Nanobody substitutions at the interface with a FeoA-like domain

The starting design was a 126-residue nanobody (VHH), modelled with its CDR3 loop lying along a strand of the target, a ferrous iron transporter FeoA-like domain-containing protein from a Planctomycetota bacterium. The structures and binding effects described here, however believable, were computed and not measured.

Target sequence: MSPSEPSLATLALNHRGIVREVVGNGAAADRLRELGLTRGTSVELLRQAPFGGPMIFSLRGYQLCLRPTEAAKVLVGLSTSPQ

Starting nanobody: QVQLVESGGGLVQAGGSLRLSCAVSGRTRSVKSMGWFRQAPGKEREFVAGINRDGRVFYVADSAKGRFTISRDNAKNSVYLQMDSLKPEDTALYYCAASRIIFLSISGGEEIFDYWGQGTQVTVSS

Computed backbone of the complex, before any changes:
């Protein structure tokens, strides 16, 4: 089995992930894809509330607030160009 | 900037209905979501309901479920709160608020809303 990939839920503050896929085929997953969480999209974690609170991401010129459980459905790859 | 003006508050008997309106003006393209908050005397401000620009409702407080409906009319740049089956406990100053953030399904706090109206009073008599 392939090793687990990190997700938006595991992203560190002010770090970026490149979306690989959204897990699942239901309405929630479809909504995440409609919001621009598609393969190749760069997403940065801007803020996270403590105690498992909401996470605010920057992508595609706007900000999106997700719960950690929602963010966990969005798998990411490592940045290919460490700066 | 963004300005928010609430209207539609007033005095109503318990069991009655009111419809609050929030007119949005200024740089409205930056507004991605809207919400209604309320504050009763001596209480903390409470998030009541929230709606994204695309019309999807992302939050309704447990105290309001089944009784309050948030909606929007983008052509009129307005957001509404239809309040049915009102109770004396719903008596509060109701605020419209706006954010530049899109929400999927999380309840937001006051700190993530950038713009606020002055409020409209709702008083429910027993």

Numbering runs sequentially along each chain, without an antibody scheme. The nanobody's Ile102 and Leu104 made backbone hydrogen bonds with target Gln63 and Cys65, and Leu104 reached toward the target's helices. Nanobody Ile101 lay against target Ile56 and Gln63 to Cys65, Phe103 against target Cys65, and Ile106 against target Pro54 and Arg67, while Ser105 hydrogen-bonded to target Glu70. In CDR2, Asp54 formed a salt bridge with target Arg31, and Arg56 sat near that same positive charge.

Every substitution below was in the nanobody. Each step was made on, and compared with, the template, meaning the best design up to that point.

1. Ile102Ser shortened a CDR3 side chain that rested on target Tyr62 and Leu64. This was predicted to diminish binding. The variant could not be placed reliably, perhaps because serine is too small to cover that nonpolar surface.

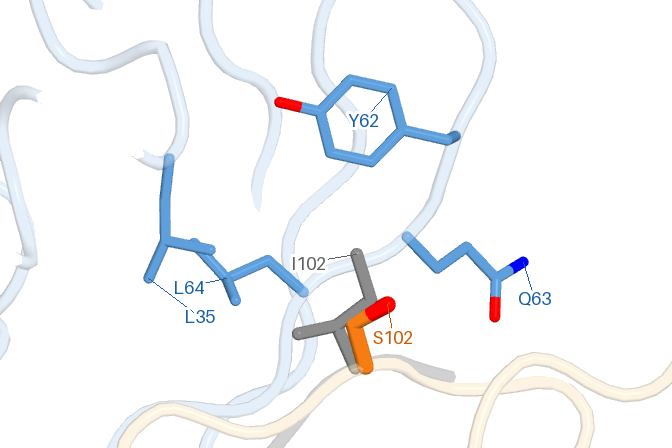
Ile102Ser beside target Tyr62, Gln63 and Leu64, with the old side chain gray, the new one orange and target residues blue. These views use one predicted model apiece and draw its polar contacts as dashes; the discussion ignores those that don't recur across predictions.

2. Phe58Thr replaced a CDR2 aromatic that had no lasting contact with the target. The predicted effect was neutral, and the template was kept. Threonine also stayed clear of the target, so the ring seemed dispensable for binding.

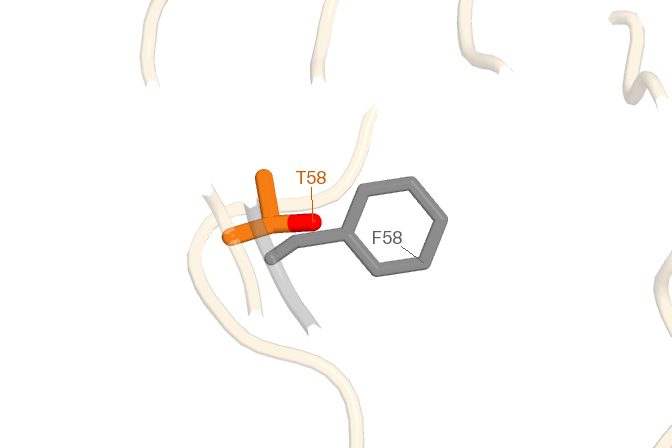
Phe58Thr, with no target residue near enough to draw.

3. Ile102Arg/Ser105Asp/Ile112Leu changed the CDR3 residues that met target Tyr62 and Leu64, bonded to target Glu70, and grazed target Ile56, respectively. Together they were predicted to be neutral and were not adopted. Arg102 kept the backbone bonds and the Tyr62 contact, its long carbon chain possibly standing in for isoleucine. Asp105 brought a like charge near Glu70 but made a backbone bond to target Arg67. Leu112 brushed target Arg47 and Pro54, and nanobody Arg56 settled against target Arg31. Gains and losses may have cancelled.

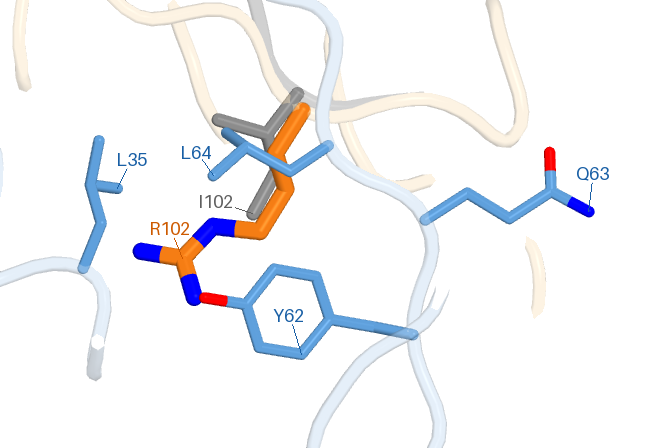
Ile102Arg with target Leu35, Tyr62, Gln63 and Leu64.

4. Leu104Gln put an amide where leucine had nestled among target Arg31, Leu32, Leu66 and Glu70. The substitution was predicted to be deleterious. No dependable bound arrangement emerged; a polar group probably suits this pocket of leucines and side-chain stems poorly.

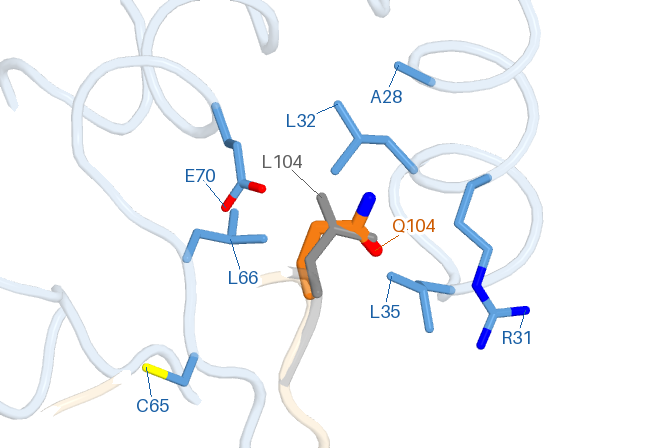
Leu104Gln among target Arg31, Leu32, Leu66 and Glu70.

5. Arg56His/Ile102Pro/Ser105Gly altered the CDR2 charge near target Arg31, the residue paired with the target strand, and the partner of target Glu70. The set was predicted to diminish binding, and its placement was uncertain. Proline lacks the backbone NH used in strand pairing and glycine has no hydroxyl, though no single substitution could be blamed.

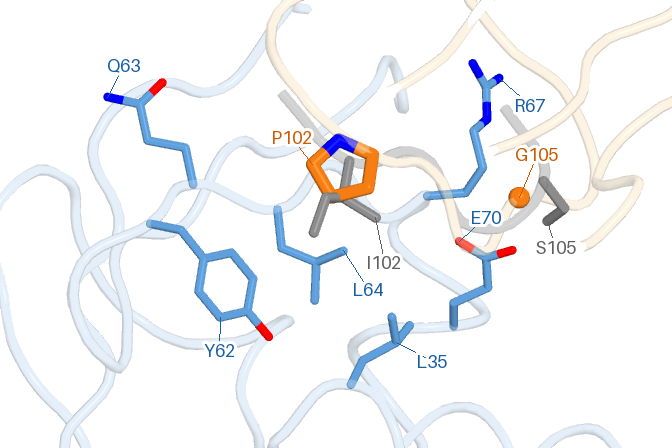
Ile102Pro and Ser105Gly near target Tyr62, Gln63, Leu64 and Glu70.

6. Arg100Tyr exchanged a CDR3 residue that only skimmed target Gln63. It was predicted to be neutral, leaving the template as it was. Tyrosine lay more fully against Gln63, and nanobody Arg56 leaned on target Arg31, but extra contact at these margins apparently mattered little.

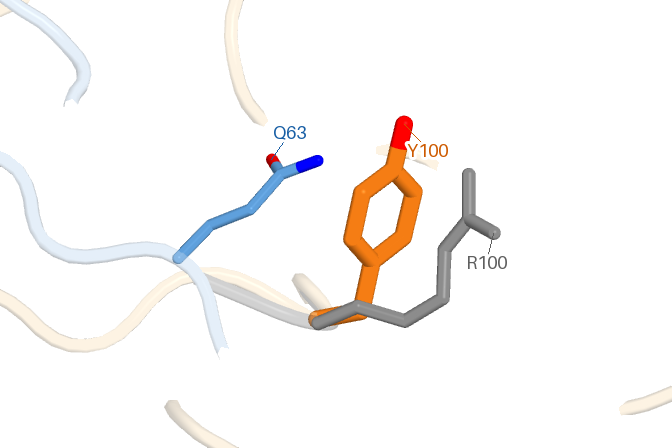
Arg100Tyr next to target Gln63.

7. Ile102Pro/Leu104Glu/Ile112Val changed both residues paired with the target backbone, along with one that grazed target Ile56. Binding was predicted to diminish sharply, and the model found no convincing position for the nanobody. Losing a backbone donor while placing a negative charge in the pocket beside target Glu70 could explain this, although the effects were not separated.

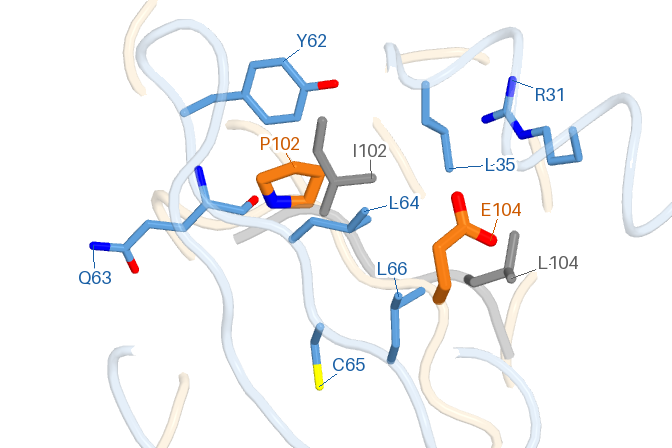
Leu104Glu and Ile102Pro, overlaid on the template's pose, near target Arg31, Tyr62, Cys65 and Leu66.

8. Val57Pro fell at a CDR2 position with no stable target contact. The prediction was neutral, so valine stayed. Proline made no contact either, and the loop seemed to tolerate its rigidity.

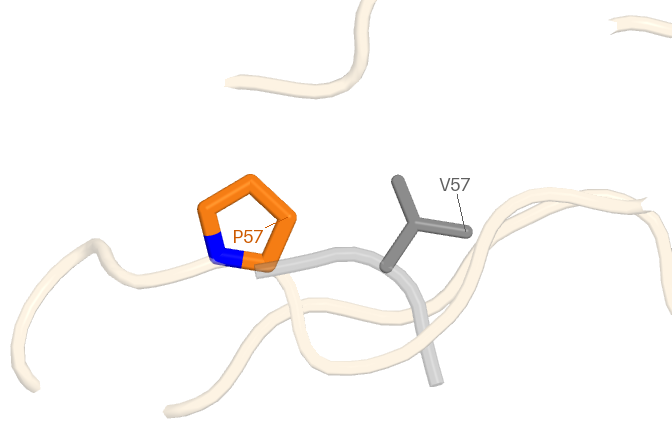
Val57Pro, with no target residue within drawing range.

9. Arg100Lys/Leu104Glu/Ser105Thr replaced the residue skimming target Gln63, the pocket leucine and the serine bonded to target Glu70. This combination was predicted to be deleterious and gave no trustworthy complex. Glutamate in a largely nonpolar site was the likeliest cause, since the other two substitutions were conservative, but it was not tested alone.

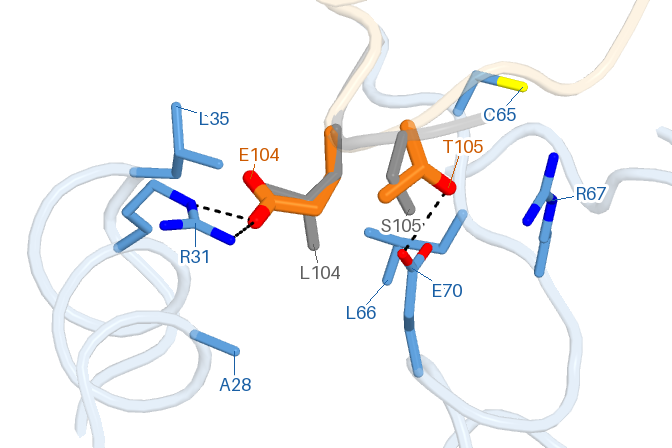
Leu104Glu and Ser105Thr near target Arg31, Leu66, Arg67 and Glu70.

10. Ser105Lys swapped the hydroxyl bonded to target Glu70 for a long, positive side chain. It was predicted to diminish binding, and the binding mode became unclear. Although lysine could in principle pair with Glu70, it may have been too long for the site or repelled by target Arg67.

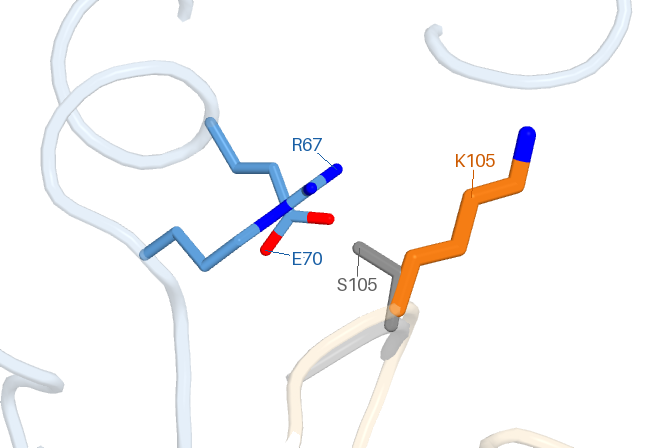
Ser105Lys with target Arg67 and Glu70.

11. Leu104Phe introduced a ring at the position surrounded by target Arg31, Leu32, Leu66 and Glu70. This was predicted to boost binding, and the variant became the template. Phenylalanine kept those contacts and the backbone bond to target Cys65, and also reached target Ala28 and Leu35. Nanobody Arg56 came to rest against Arg31. The larger hydrophobic side chain probably filled space that leucine had left empty.

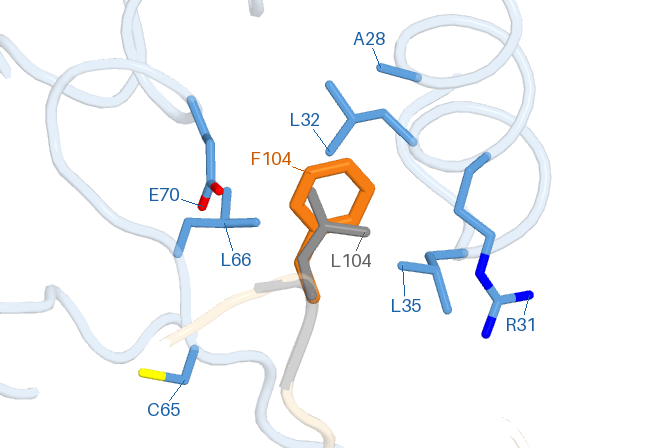
Leu104Phe among target Ala28, Arg31, Leu32, Leu35, Leu66 and Glu70.

12. Arg29Phe/Arg53Ser/Ile112Leu replaced arginines in CDR1 and CDR2 that made no lasting target contact, plus the isoleucine brushing target Arg47 and Ile56. The trio was predicted to be beneficial, and all three were carried forward. Phe29 and Ser53 remained off the interface, Leu112 made the same light contacts, and nanobody Ile102 lost touch with target Tyr62. The contacts did not explain the gain, though less positive charge might suit this arginine-rich target face.

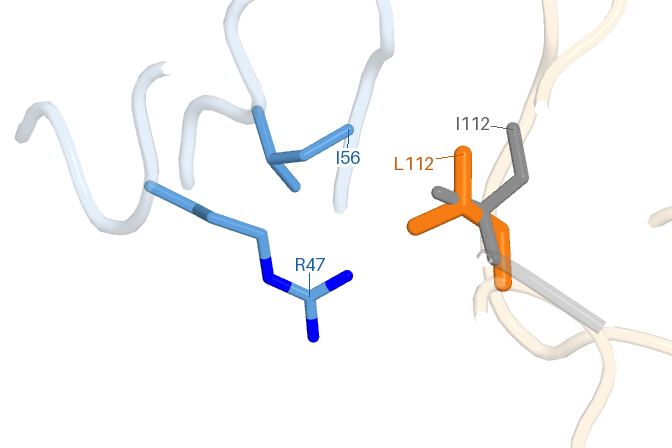
Ile112Leu beside target Arg47 and Ile56.

13. Leu112Arg placed a charge where leucine lightly met target Arg47 and Ile56. The predicted effect was deleterious. Arg112 grazed target Ala49, Pro54 and Ile56 and no longer reached Arg47, which may have repelled it. Nanobody Arg56 gained a salt bridge to target Glu34 and Ile102 regained target Tyr62, so added contacts did not guarantee a better prediction.

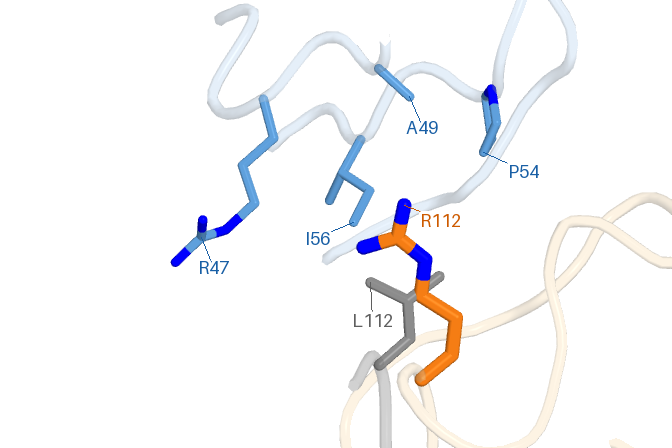
Leu112Arg near target Arg47, Ala49, Pro54 and Ile56.

14. Phe103Trp/Phe104Asn/Ser105Asp rewrote the middle of the contact segment, which lay on target Cys65, filled the pocket and bonded to target Glu70. It was predicted to be strongly deleterious, with no well-defined complex. Exchanging the pocket ring for a small amide was the most plausible cause, in line with step 4, though the other two substitutions may have contributed.

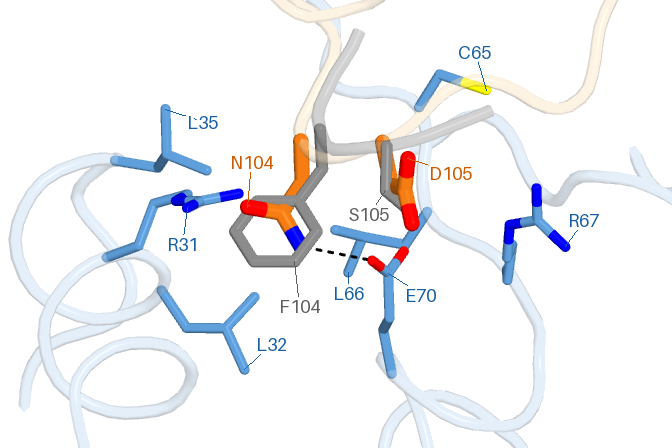
Phe104Asn and Ser105Asp near target Leu32, Leu35, Leu66, Arg67 and Glu70.

15. Phe113Tyr added a hydroxyl to a CDR3 residue without steady contact with the target. It was predicted to boost binding and joined the template. Tyr113 itself stayed off the target, but nanobody Ile102 recovered its contact with target Tyr62 and Ser105 gained a backbone bond to target Arg67. The benefit may have been indirect, through the shape of the loop.

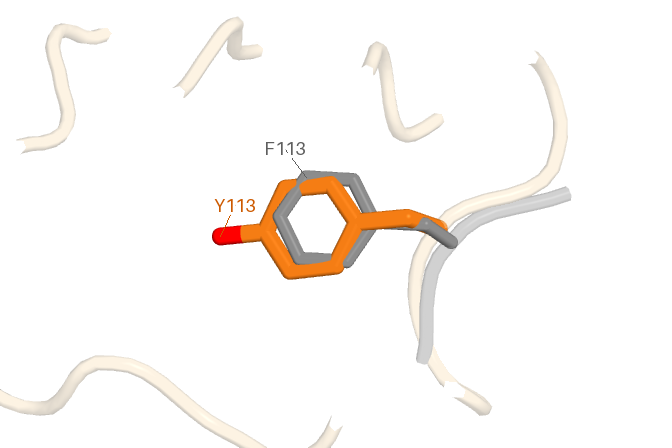
Phe113Tyr, with no target residue close enough to show.

16. Val57Leu enlarged a CDR2 side chain that sat apart from the target. The change was predicted to be neutral and was not retained. Leucine, like proline earlier, found no partner, suggesting that this position had little bearing on the interface.

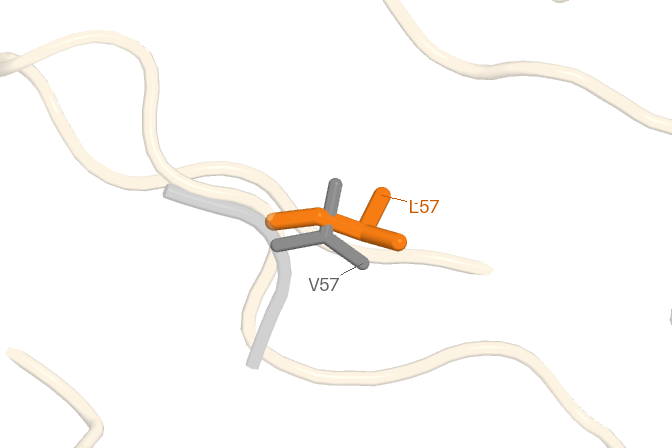
Val57Leu, with no target residue in drawing distance.

17. Ile102Ser/Ser105Met/Leu112His changed the residue on target Tyr62 and Leu64, the one bonded to target Arg67 and Glu70, and the one brushing target Arg47 and Ile56. The three were predicted to diminish binding. The backbone bonds survived, but Ser102 lost Leu64, Met105 lost the Glu70 bond, and His112 grazed only Ile56. Nanobody Ile101 slipped off Ile56, while Ile106 picked up target Cys65. Strand pairing apparently needed side-chain support, though the individual costs were unresolved.

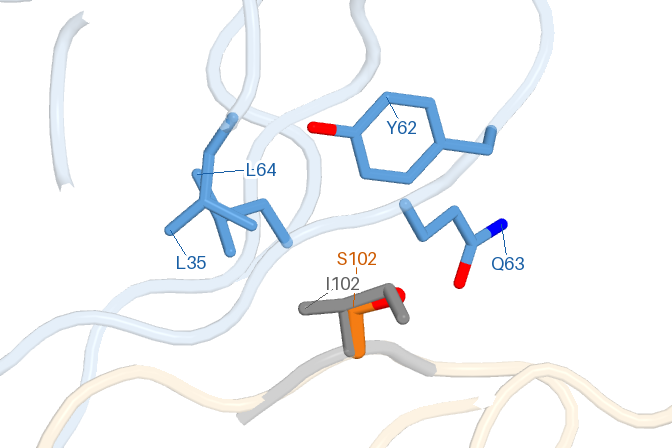
Ile102Ser with target Leu35, Tyr62, Gln63 and Leu64.

18. Ile101Asn put a polar residue where isoleucine spanned target Ile56, Gln63, Leu64 and Cys65. This single substitution was predicted to diminish binding greatly. Asparagine retained only Ile56, and nanobody Ser105 lost its backbone bond to target Arg67. The branched hydrophobic side chain had probably anchored the loop against the target's strands.

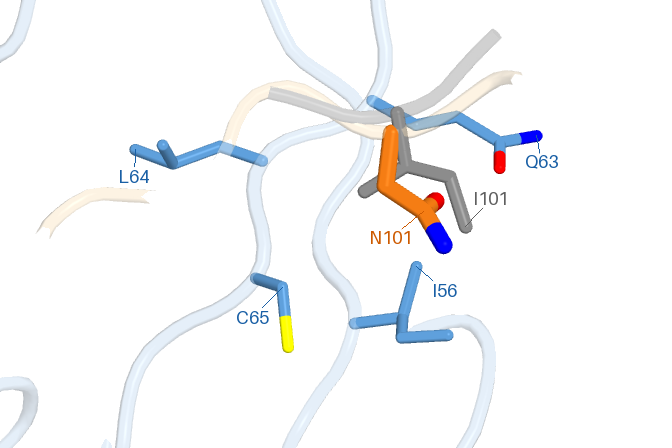
Ile101Asn against target Ile56, Gln63, Leu64 and Cys65.

19. Lys32Asn/Ser33Thr/Phe104Leu changed two CDR1 residues lacking steady target contacts and returned the pocket-filling ring to leucine. The result was predicted to be strongly deleterious. Asn32 and Thr33 stayed away from the target, Leu104 fell short of target Ala28 and Leu35, and nanobody Ser105 lost its bond to target Arg67. A less complete fit in the pocket agreed with step 11, but the CDR1 substitutions may have added to the loss.

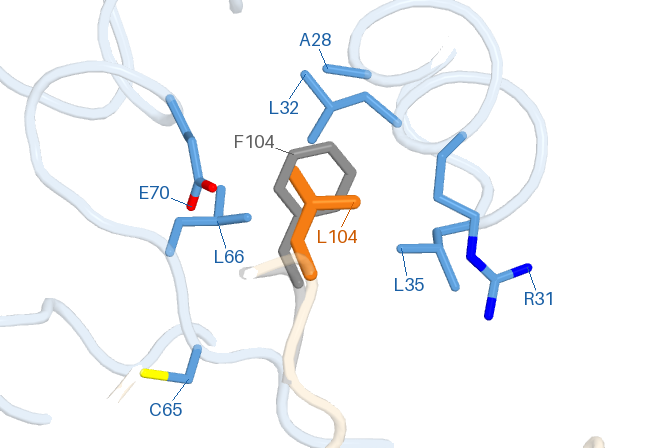
Phe104Leu among target Ala28, Arg31, Leu32, Leu35 and Leu66.

The best design overall was the template from step 15, carrying Arg29Phe/Arg53Ser/Leu104Phe/Ile112Leu/Phe113Tyr. It was predicted to bind far better than the starting design, with a confidently modelled interface. In CDR2, its Arg56 lay against target Arg31 and formed a salt bridge with target Glu34.

Final nanobody: QVQLVESGGGLVQAGGSLRLSCAVSGRTFSVKSMGWFRQAPGKEREFVAGINSDGRVFYVADSAKGRFTISRDNAKNSVYLQMDSLKPEDTALYYCAASRIIFFSISGGEELYDYWGQGTQVTVSS

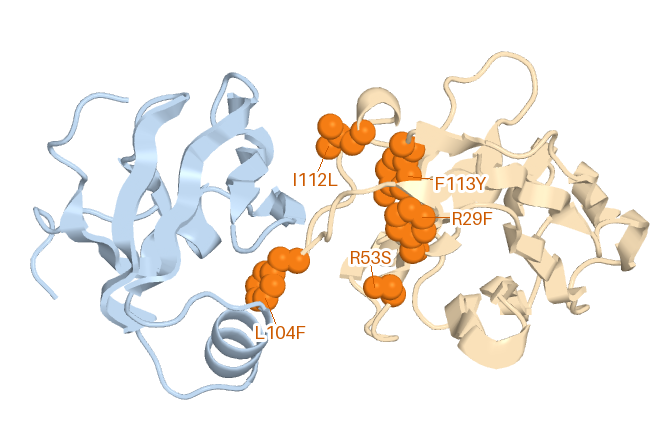
The whole final complex, with the target pale blue, the nanobody pale orange and side chains that differ from the start as orange spheres.

The predictions favored a binder whose CDR3 positions 101 to 106 ran along the target's strand, with backbone bonds from 102 and 104 to target Gln63 and Cys65. They favored a hydrophobic isoleucine at 101 and a large nonpolar ring at 104, filling the pocket lined by target Ala28, Leu32, Leu35 and Leu66. Position 102 appeared to need a substantial side chain over target Tyr62, either isoleucine or, in one combination, arginine. A small serine suited 105, next to target Glu70. Phe103 and Ile106 completed the interface but were never varied alone. Behind this segment, tyrosine was preferred to phenylalanine at 113, while 57, 58 and 100 tolerated the changes tried. The predictions argued against polar side chains at 101 and 104, serine and probably proline at 102, lysine at 105 and arginine at 112.